# Minibinder mutants against Gem-associated protein 7

The target is Gem-associated protein 7 from Mucorales.

Target sequence: MSDAEEKLRDRYLQLWLSTIKESPTATFQLHGGITVQGKLRATDSENNRFRVDRLESPMGTYDRAVIRGTDINVIEWDV

Starting minibinder sequence: HEHVRARLERDGDDWIAILRVTTDHVETVARVRISKRNGRDRLEIDADDRDVGREALKIAFNFALVNLN

Structure prediction before any mutation:
Amino acid sequence: MSDAEEKLRDRYLQLWLSTIKESPTATFQLHGGITVQGKLRATDSENNRFRVDRLESPMGTYDRAVIRGTDINVIEWDV
Amino acid sequence: HEHVRARLERDGDDWIAILRVTTDHVETVARVRISKRNGRDRLEIDADDRDVGREALKIAFNFALVNLN
Repeated sequence: MSDAEEKLRDRYLQLWLSTIKESPTATFQLHGGITVQGKLRATDSENNRFRVDRLESPMGTYDRAVIRGTDINVIEWDV
Repeated sequence: HEHVRARLERDGDDWIAILRVTTDHVETVARVRISKRNGRDRLEIDADDRDVGREALKIAFNFALVNLN
């Protein structure tokens, strides 16, 4: 791994750790037209799953939920 | 016989991540528009195939975290 590649990974990890620490509010527009939002806590390296706390949805509020990456049409989050 | 190609294109103030997957006689394309709106980062996925769309989302999400902060 080159020095440049190592520095890019270090920056990615720092930005990701900062995102988790702040737990920004994220909005997801899902397939089928449903919009949900909550505090983004984690995602895996493949973005298959997004862990969200206090998810607000048309069907109710959930303390913990997982959004599947394949269901997402739009994701927005505060920076 | 699967070929995967990915690129980032600049479109005004936005970026477009484009993923092309070709299998035999079928080409599947996903596009993700990466923008800033009202102080928020925004990724909008345009894909018919959900798995290809998720792969394109991965590319765009990583790009936004590394390059747009």

All structures and binding outcomes here come from computation, not measurement.

## The binder helix

Q: Binder Phe61 rests against target Trp16, Thr43, Asn47, Phe50 and Trp77. Is Phe61Trp predicted to be a gain-of-affinity replacement?

A: No, it reduces predicted affinity, so the starting sequence remains the working design. The mutant cannot be placed reliably, perhaps because tryptophan overfills this aromatic pocket.

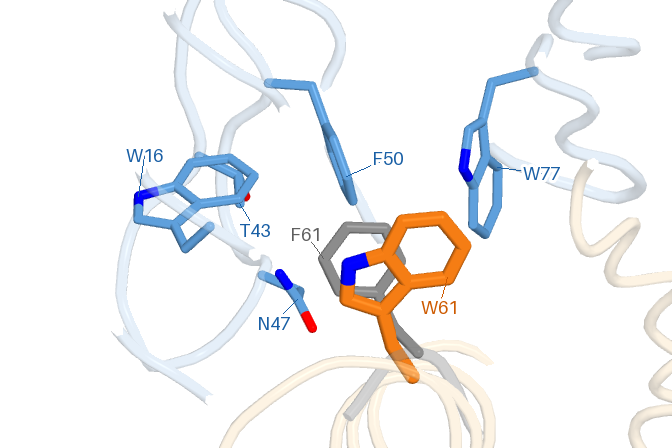
Phe61Trp is overlaid on the earlier pose, with the old side chain gray, the new one orange, and target Trp16, Phe50, Trp77 and their neighbors blue. Throughout, dashed lines are the polar contacts of just the one model drawn; the discussion ignores those that don't recur across predictions.

Q: Binder Asn62 hydrogen-bonds to target Tyr12, while binder Val66 touches that ring and bonds through its backbone to target Arg11. Is Asn62Arg with Val66Ile likely to gain or lose affinity?

A: It is likely to gain substantially and becomes the working design. Arg62 lies against Tyr12 without the hydrogen bond, and Ile66 adds packing against Arg11. Elsewhere, binder Gly39 gains a backbone bond to target Val79. Broader packing may help, but neither replacement is tested alone.

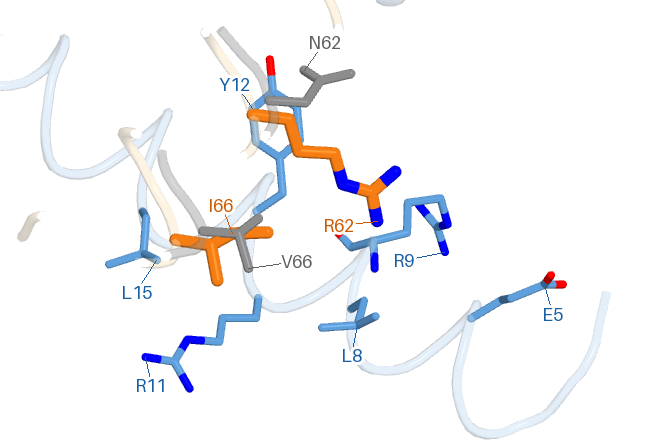
Asn62Arg and Val66Ile appear beside target Arg11, Tyr12 and Leu15.

## Charged contacts and the helix end

Q: Binder Arg42 and Arg50 form salt bridges with target Glu76 and Asp71, respectively. Should Arg42Glu with Arg50Glu be considered a gain-of-binding mutant?

A: No, predicted binding falls sharply, and no dependable complex emerges. Both replacements put an acid opposite an acid, so repulsion is a plausible cause.

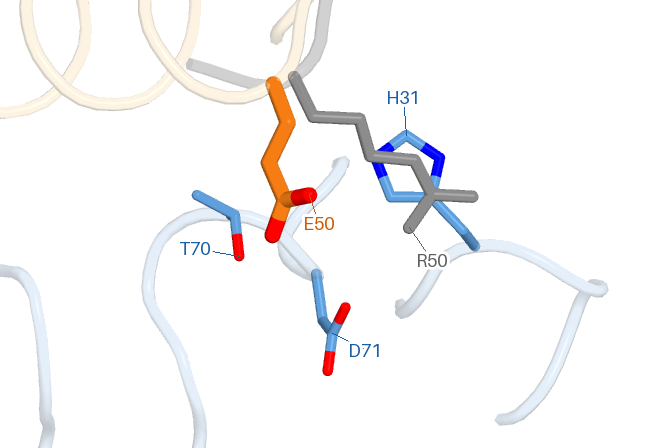
Arg50Glu is overlaid on the earlier pose near target His31, Thr70 and Asp71.

Q: Binder Arg40 pairs with target Glu76 and Asp78 and hydrogen-bonds to Thr25 and Thr27; binder Ile66 touches target Arg11 and Tyr12. Does Arg40His with Ile66Phe raise predicted affinity?

A: No, it greatly reduces it, leaving the binder's position uncertain. Shorter, mostly neutral histidine probably forfeits the salt bridges, though phenylalanine may also crowd its site.

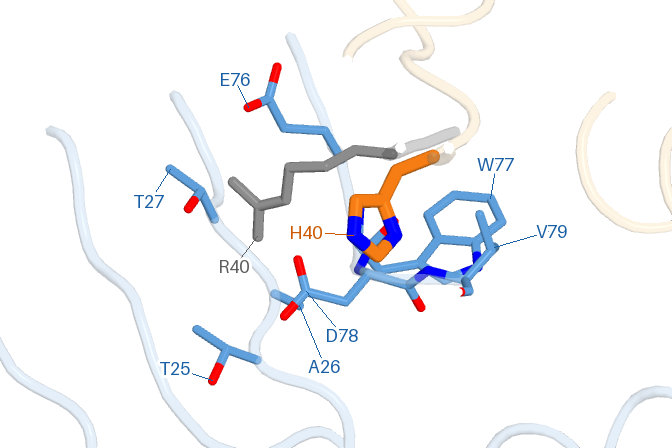
Arg40His is overlaid on the earlier pose near target Thr27, Glu76 and Asp78.

Q: Binder Arg62 and Ile66 both contact target Tyr12, with Ile66 also reaching target Arg11. Is Arg62Leu with Ile66Glu likely to gain or lose affinity?

A: It is likely to lose heavily. The new contacts are unclear, but losing arginine's reach, putting charge into a packing site, or both could be responsible.

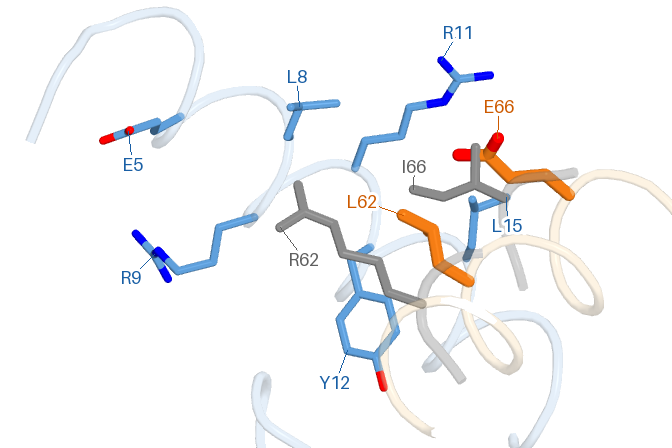
Arg62Leu and Ile66Glu are shown with target Arg11, Tyr12 and Leu15.

Q: Binder His25 sits in a loop without lasting target contact, while Ile66 meets target Arg11 and Tyr12. Should His25Gly with Ile66Val be considered a gain-of-binding mutant?

A: Yes, it gains predicted binding and becomes the working design. Val66 touches target Tyr12 and Leu15, and binder Ala64 regains a starting contact with target Trp77. Gly25 makes no lasting contact, though it might ease the loop's turn. The two effects cannot be separated.

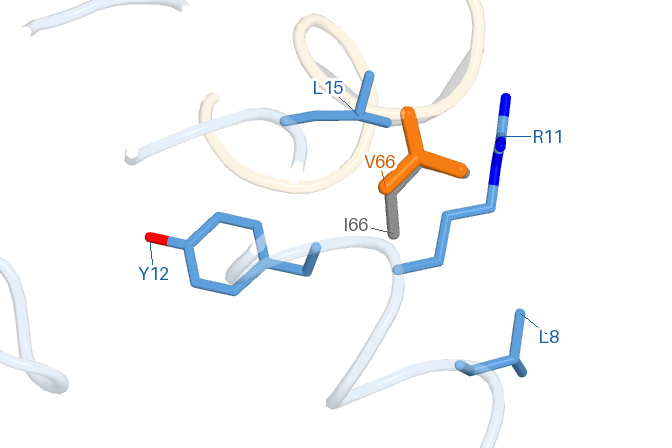
Ile66Val is shown among target Leu8, Arg11, Tyr12 and Leu15.

Q: Binder Arg50 now touches target His31 and hydrogen-bonds to Asn73 and the backbone from Thr70 to Ile72; binder Lys58 pairs with target Glu46. Is Arg50Lys with Lys58Thr a gain-of-affinity combination?

A: No, modelled affinity drops steeply. Lys50 retains only the His31 contact, while Thr58 trades the salt bridge for hydrogen bonds to target Asn47 and the Glu46 backbone. Either set of lost polar contacts could matter.

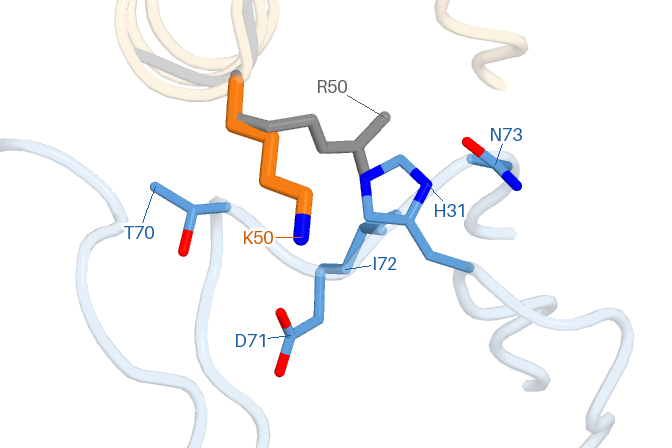
Arg50Lys appears with target His31 and Thr70 through Asn73.

## The pairing strand and its surroundings

Q: Binder Arg40 bridges target Glu76 and Asp78. Is Arg40Trp likely to gain or lose affinity?

A: A large loss is likely, with no trustworthy bound arrangement. As with histidine, an aromatic ring seems a poor substitute for a flexible positive side chain beside these acids.

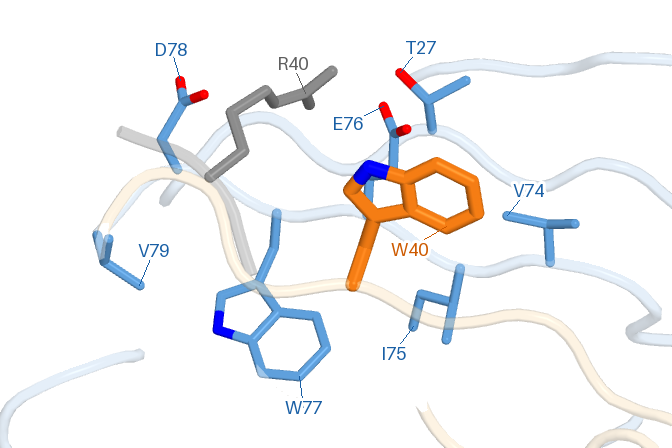
Arg40Trp is overlaid on the earlier pose beside target Thr27, Glu76 and Asp78.

Q: Binder Arg42 lies across target Val74 and forms a salt bridge with Glu76. Should Arg42Thr be considered a gain-of-binding mutant?

A: No, computed binding is much weaker and the docking uncertain. Threonine generally suits strands, but it lacks the length and charge this site appears to need.

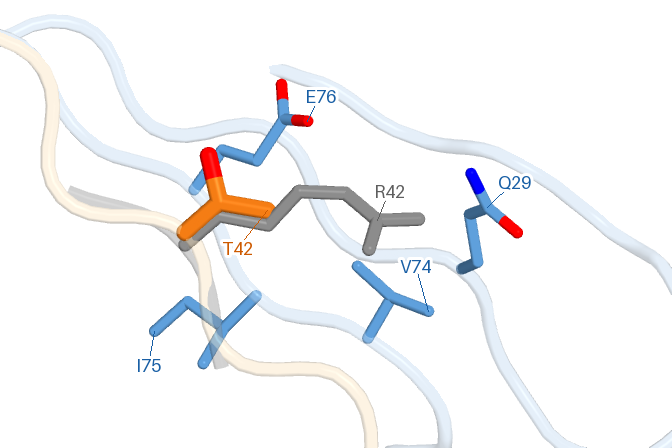
Arg42Thr is overlaid on the earlier pose near target Val74 and Glu76.

Q: Binder Arg42 engages target Val74 and Glu76, and binder Ile45 shares a backbone hydrogen bond with target Asn73. Does Arg42Met with Ile45Arg raise predicted affinity?

A: No, it lowers it severely. The binder adopts a different pose in which neither new residue keeps contact with the target. Lost charge pairing, disturbed strand pairing, or both may contribute.

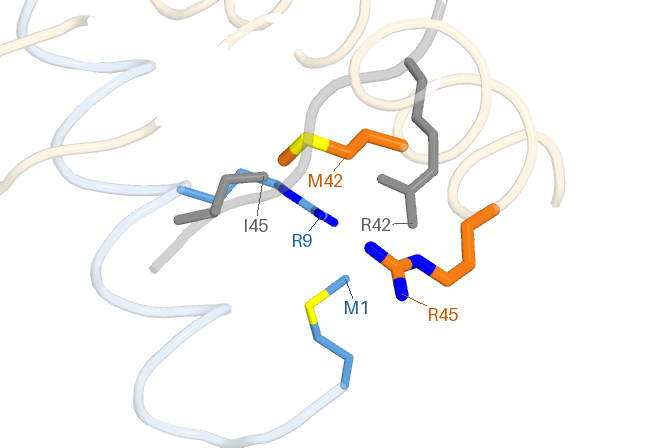
Arg42Met and Ile45Arg appear near target Met1 and Arg9, with the old binder overlaid on the new pose.

Q: Binder Gly39, in a loop, makes a backbone bond with target Val79; Leu65, on the binder helix, touches target Tyr12 and Trp16. Is Gly39Lys with Leu65Val likely to gain or lose affinity?

A: It is likely to lose a great deal, and its placement is unresolved. Lysine might strain the loop, while valine might fall short of the aromatic rings.

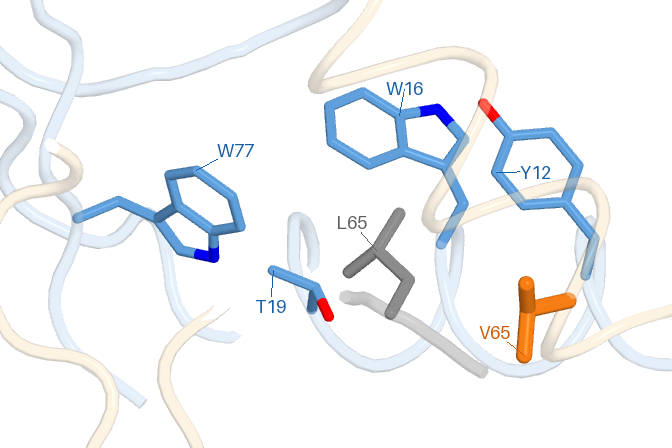
Leu65Val is overlaid on the earlier pose near target Tyr12 and Trp16.

Q: Binder Glu44 leans against target Val74. Should Glu44Asn be considered a gain-of-binding mutant?

A: No, predicted binding falls markedly. The binder shifts, and Asn44 has no persistent partner on the target. Shortening may cost packing, but that contact hardly explains so large a loss.

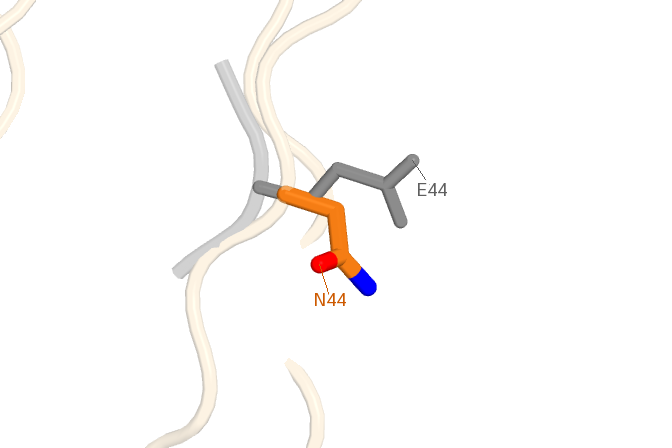
Glu44Asn is shown with the old binder overlaid on the new pose and no target residue near enough to draw.

Q: Binder Leu43 pairs its backbone with target Ile75 and touches Trp77; binder Ala30, on another strand, has no regular target contact. Is Ala30Leu with Leu43Ile a gain-of-affinity combination?

A: No, expected affinity is far lower, without a convincing complex. Isoleucine's branching near the backbone may spoil the fit, or the larger Leu30 may disturb the binder's fold.

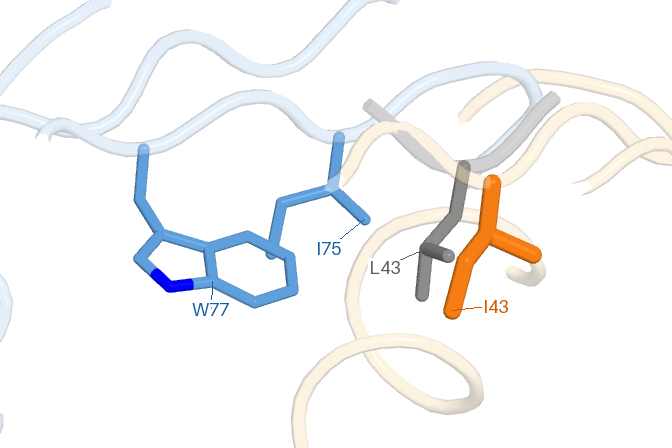
Leu43Ile is overlaid on the earlier pose beside target Ile75 and Trp77.

## Across the helix and strand

Q: Binder Arg42 pairs with target Glu76, while binder Arg50 hydrogen-bonds along target Thr70 to Asn73. Is Arg42Ser with Arg50Pro likely to gain or lose affinity?

A: It is likely to lose considerably, and no clear binding mode remains. Neither replacement offers arginine's charge or reach, and proline may also distort the helix.

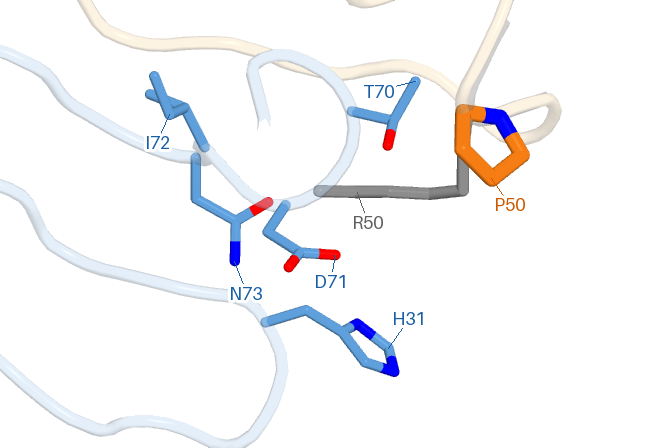
Arg50Pro is overlaid on the earlier pose near target His31, Asp71 and Asn73.

Q: Binder Lys36 only grazes target Val79, whereas binder Leu65 nestles against target Tyr12 and Trp16. Should Lys36Trp with Leu65Phe be considered a gain-of-binding mutant?

A: No, modelled binding is far weaker and the geometry doubtful. Added bulk at either position could interfere. Leucine may fit position 65 better than valine or phenylalanine, but neither is tested alone.

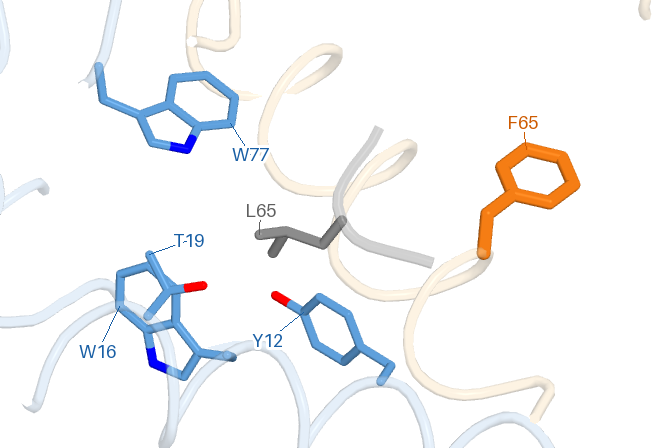
Leu65Phe is overlaid on the earlier pose among target Tyr12, Trp16, Thr19 and Trp77.

Q: Binder Arg54 hydrogen-bonds to target Asn48 and the Glu46 backbone, and touches Asn47, Gly69 and Thr70. Is Arg54Leu a gain-of-affinity replacement?

A: No, it sharply reduces predicted affinity, and the binder finds no reliable position. Leucine's side chain cannot donate the hydrogen bonds that this polar patch seems to favor.

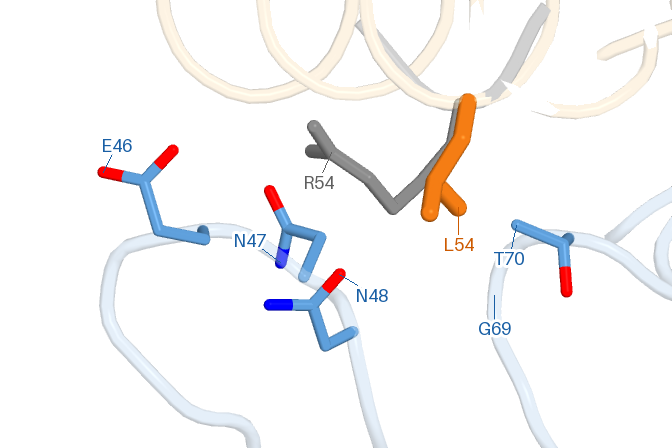
Arg54Leu is overlaid on the earlier pose near target Glu46, Asn48 and Thr70.

Q: Binder Asp41, on the pairing strand, shares a backbone bond with target Trp77 and sits against both Trp77 and Val79. Is Asp41Ile likely to gain or lose affinity?

A: It is likely to gain and becomes the working design. Ile41 keeps the same contacts, probably suiting these nonpolar neighbors and the strand better than aspartate does. Binder Arg50 regains its salt bridge with target Asp71, and binder Asn69 leaves target Val79 to hydrogen-bond with Thr19. Binder Arg40 releases target Thr25 and Trp77.

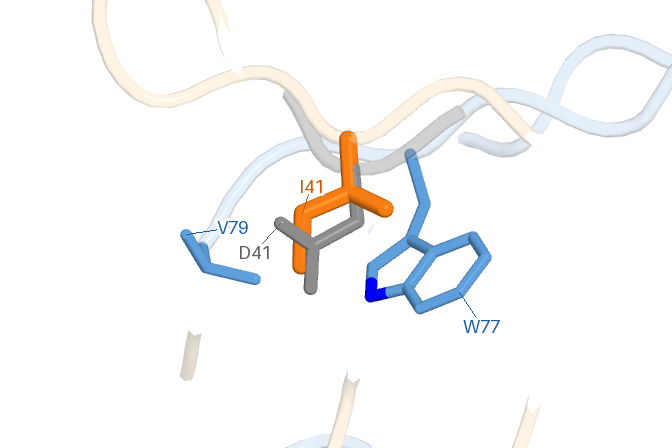
Asp41Ile is shown against target Trp77 and Val79.

## What this target wants

The best design carries His25Gly, Asp41Ile and Asn62Arg and is predicted to bind far better than the starting sequence.

Its sequence: HEHVRARLERDGDDWIAILRVTTDGVETVARVRISKRNGRIRLEIDADDRDVGREALKIAFRFALVNLN

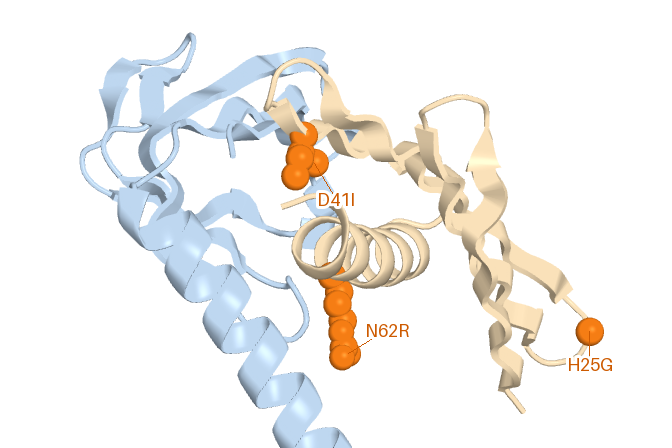
The whole complex shows the target in pale blue, the binder in pale orange, and side chains that differ from the start as orange spheres.

The predictions favor a binder strand whose backbone at positions 41, 43 and 45 pairs with target Trp77, Ile75 and Asn73. Its side chains alternate: nonpolar Ile41, Leu43 and Ile45 line one face, while on the other Arg40 and Arg42 meet the target's Glu76 and Asp78 patch, and Glu44 covers target Val74.

On the binder helix, they favor arginine at 54, and probably 50, for polar contacts, and phenylalanine at 61 for the aromatic pocket. Lys58 beside target Glu46, and Arg62 and Leu65 against target Tyr12, have support only from paired replacements.

They argue against removing the interface arginines, shortening Glu44 to asparagine, enlarging Phe61 to tryptophan, or leaving an acid at binder position 41.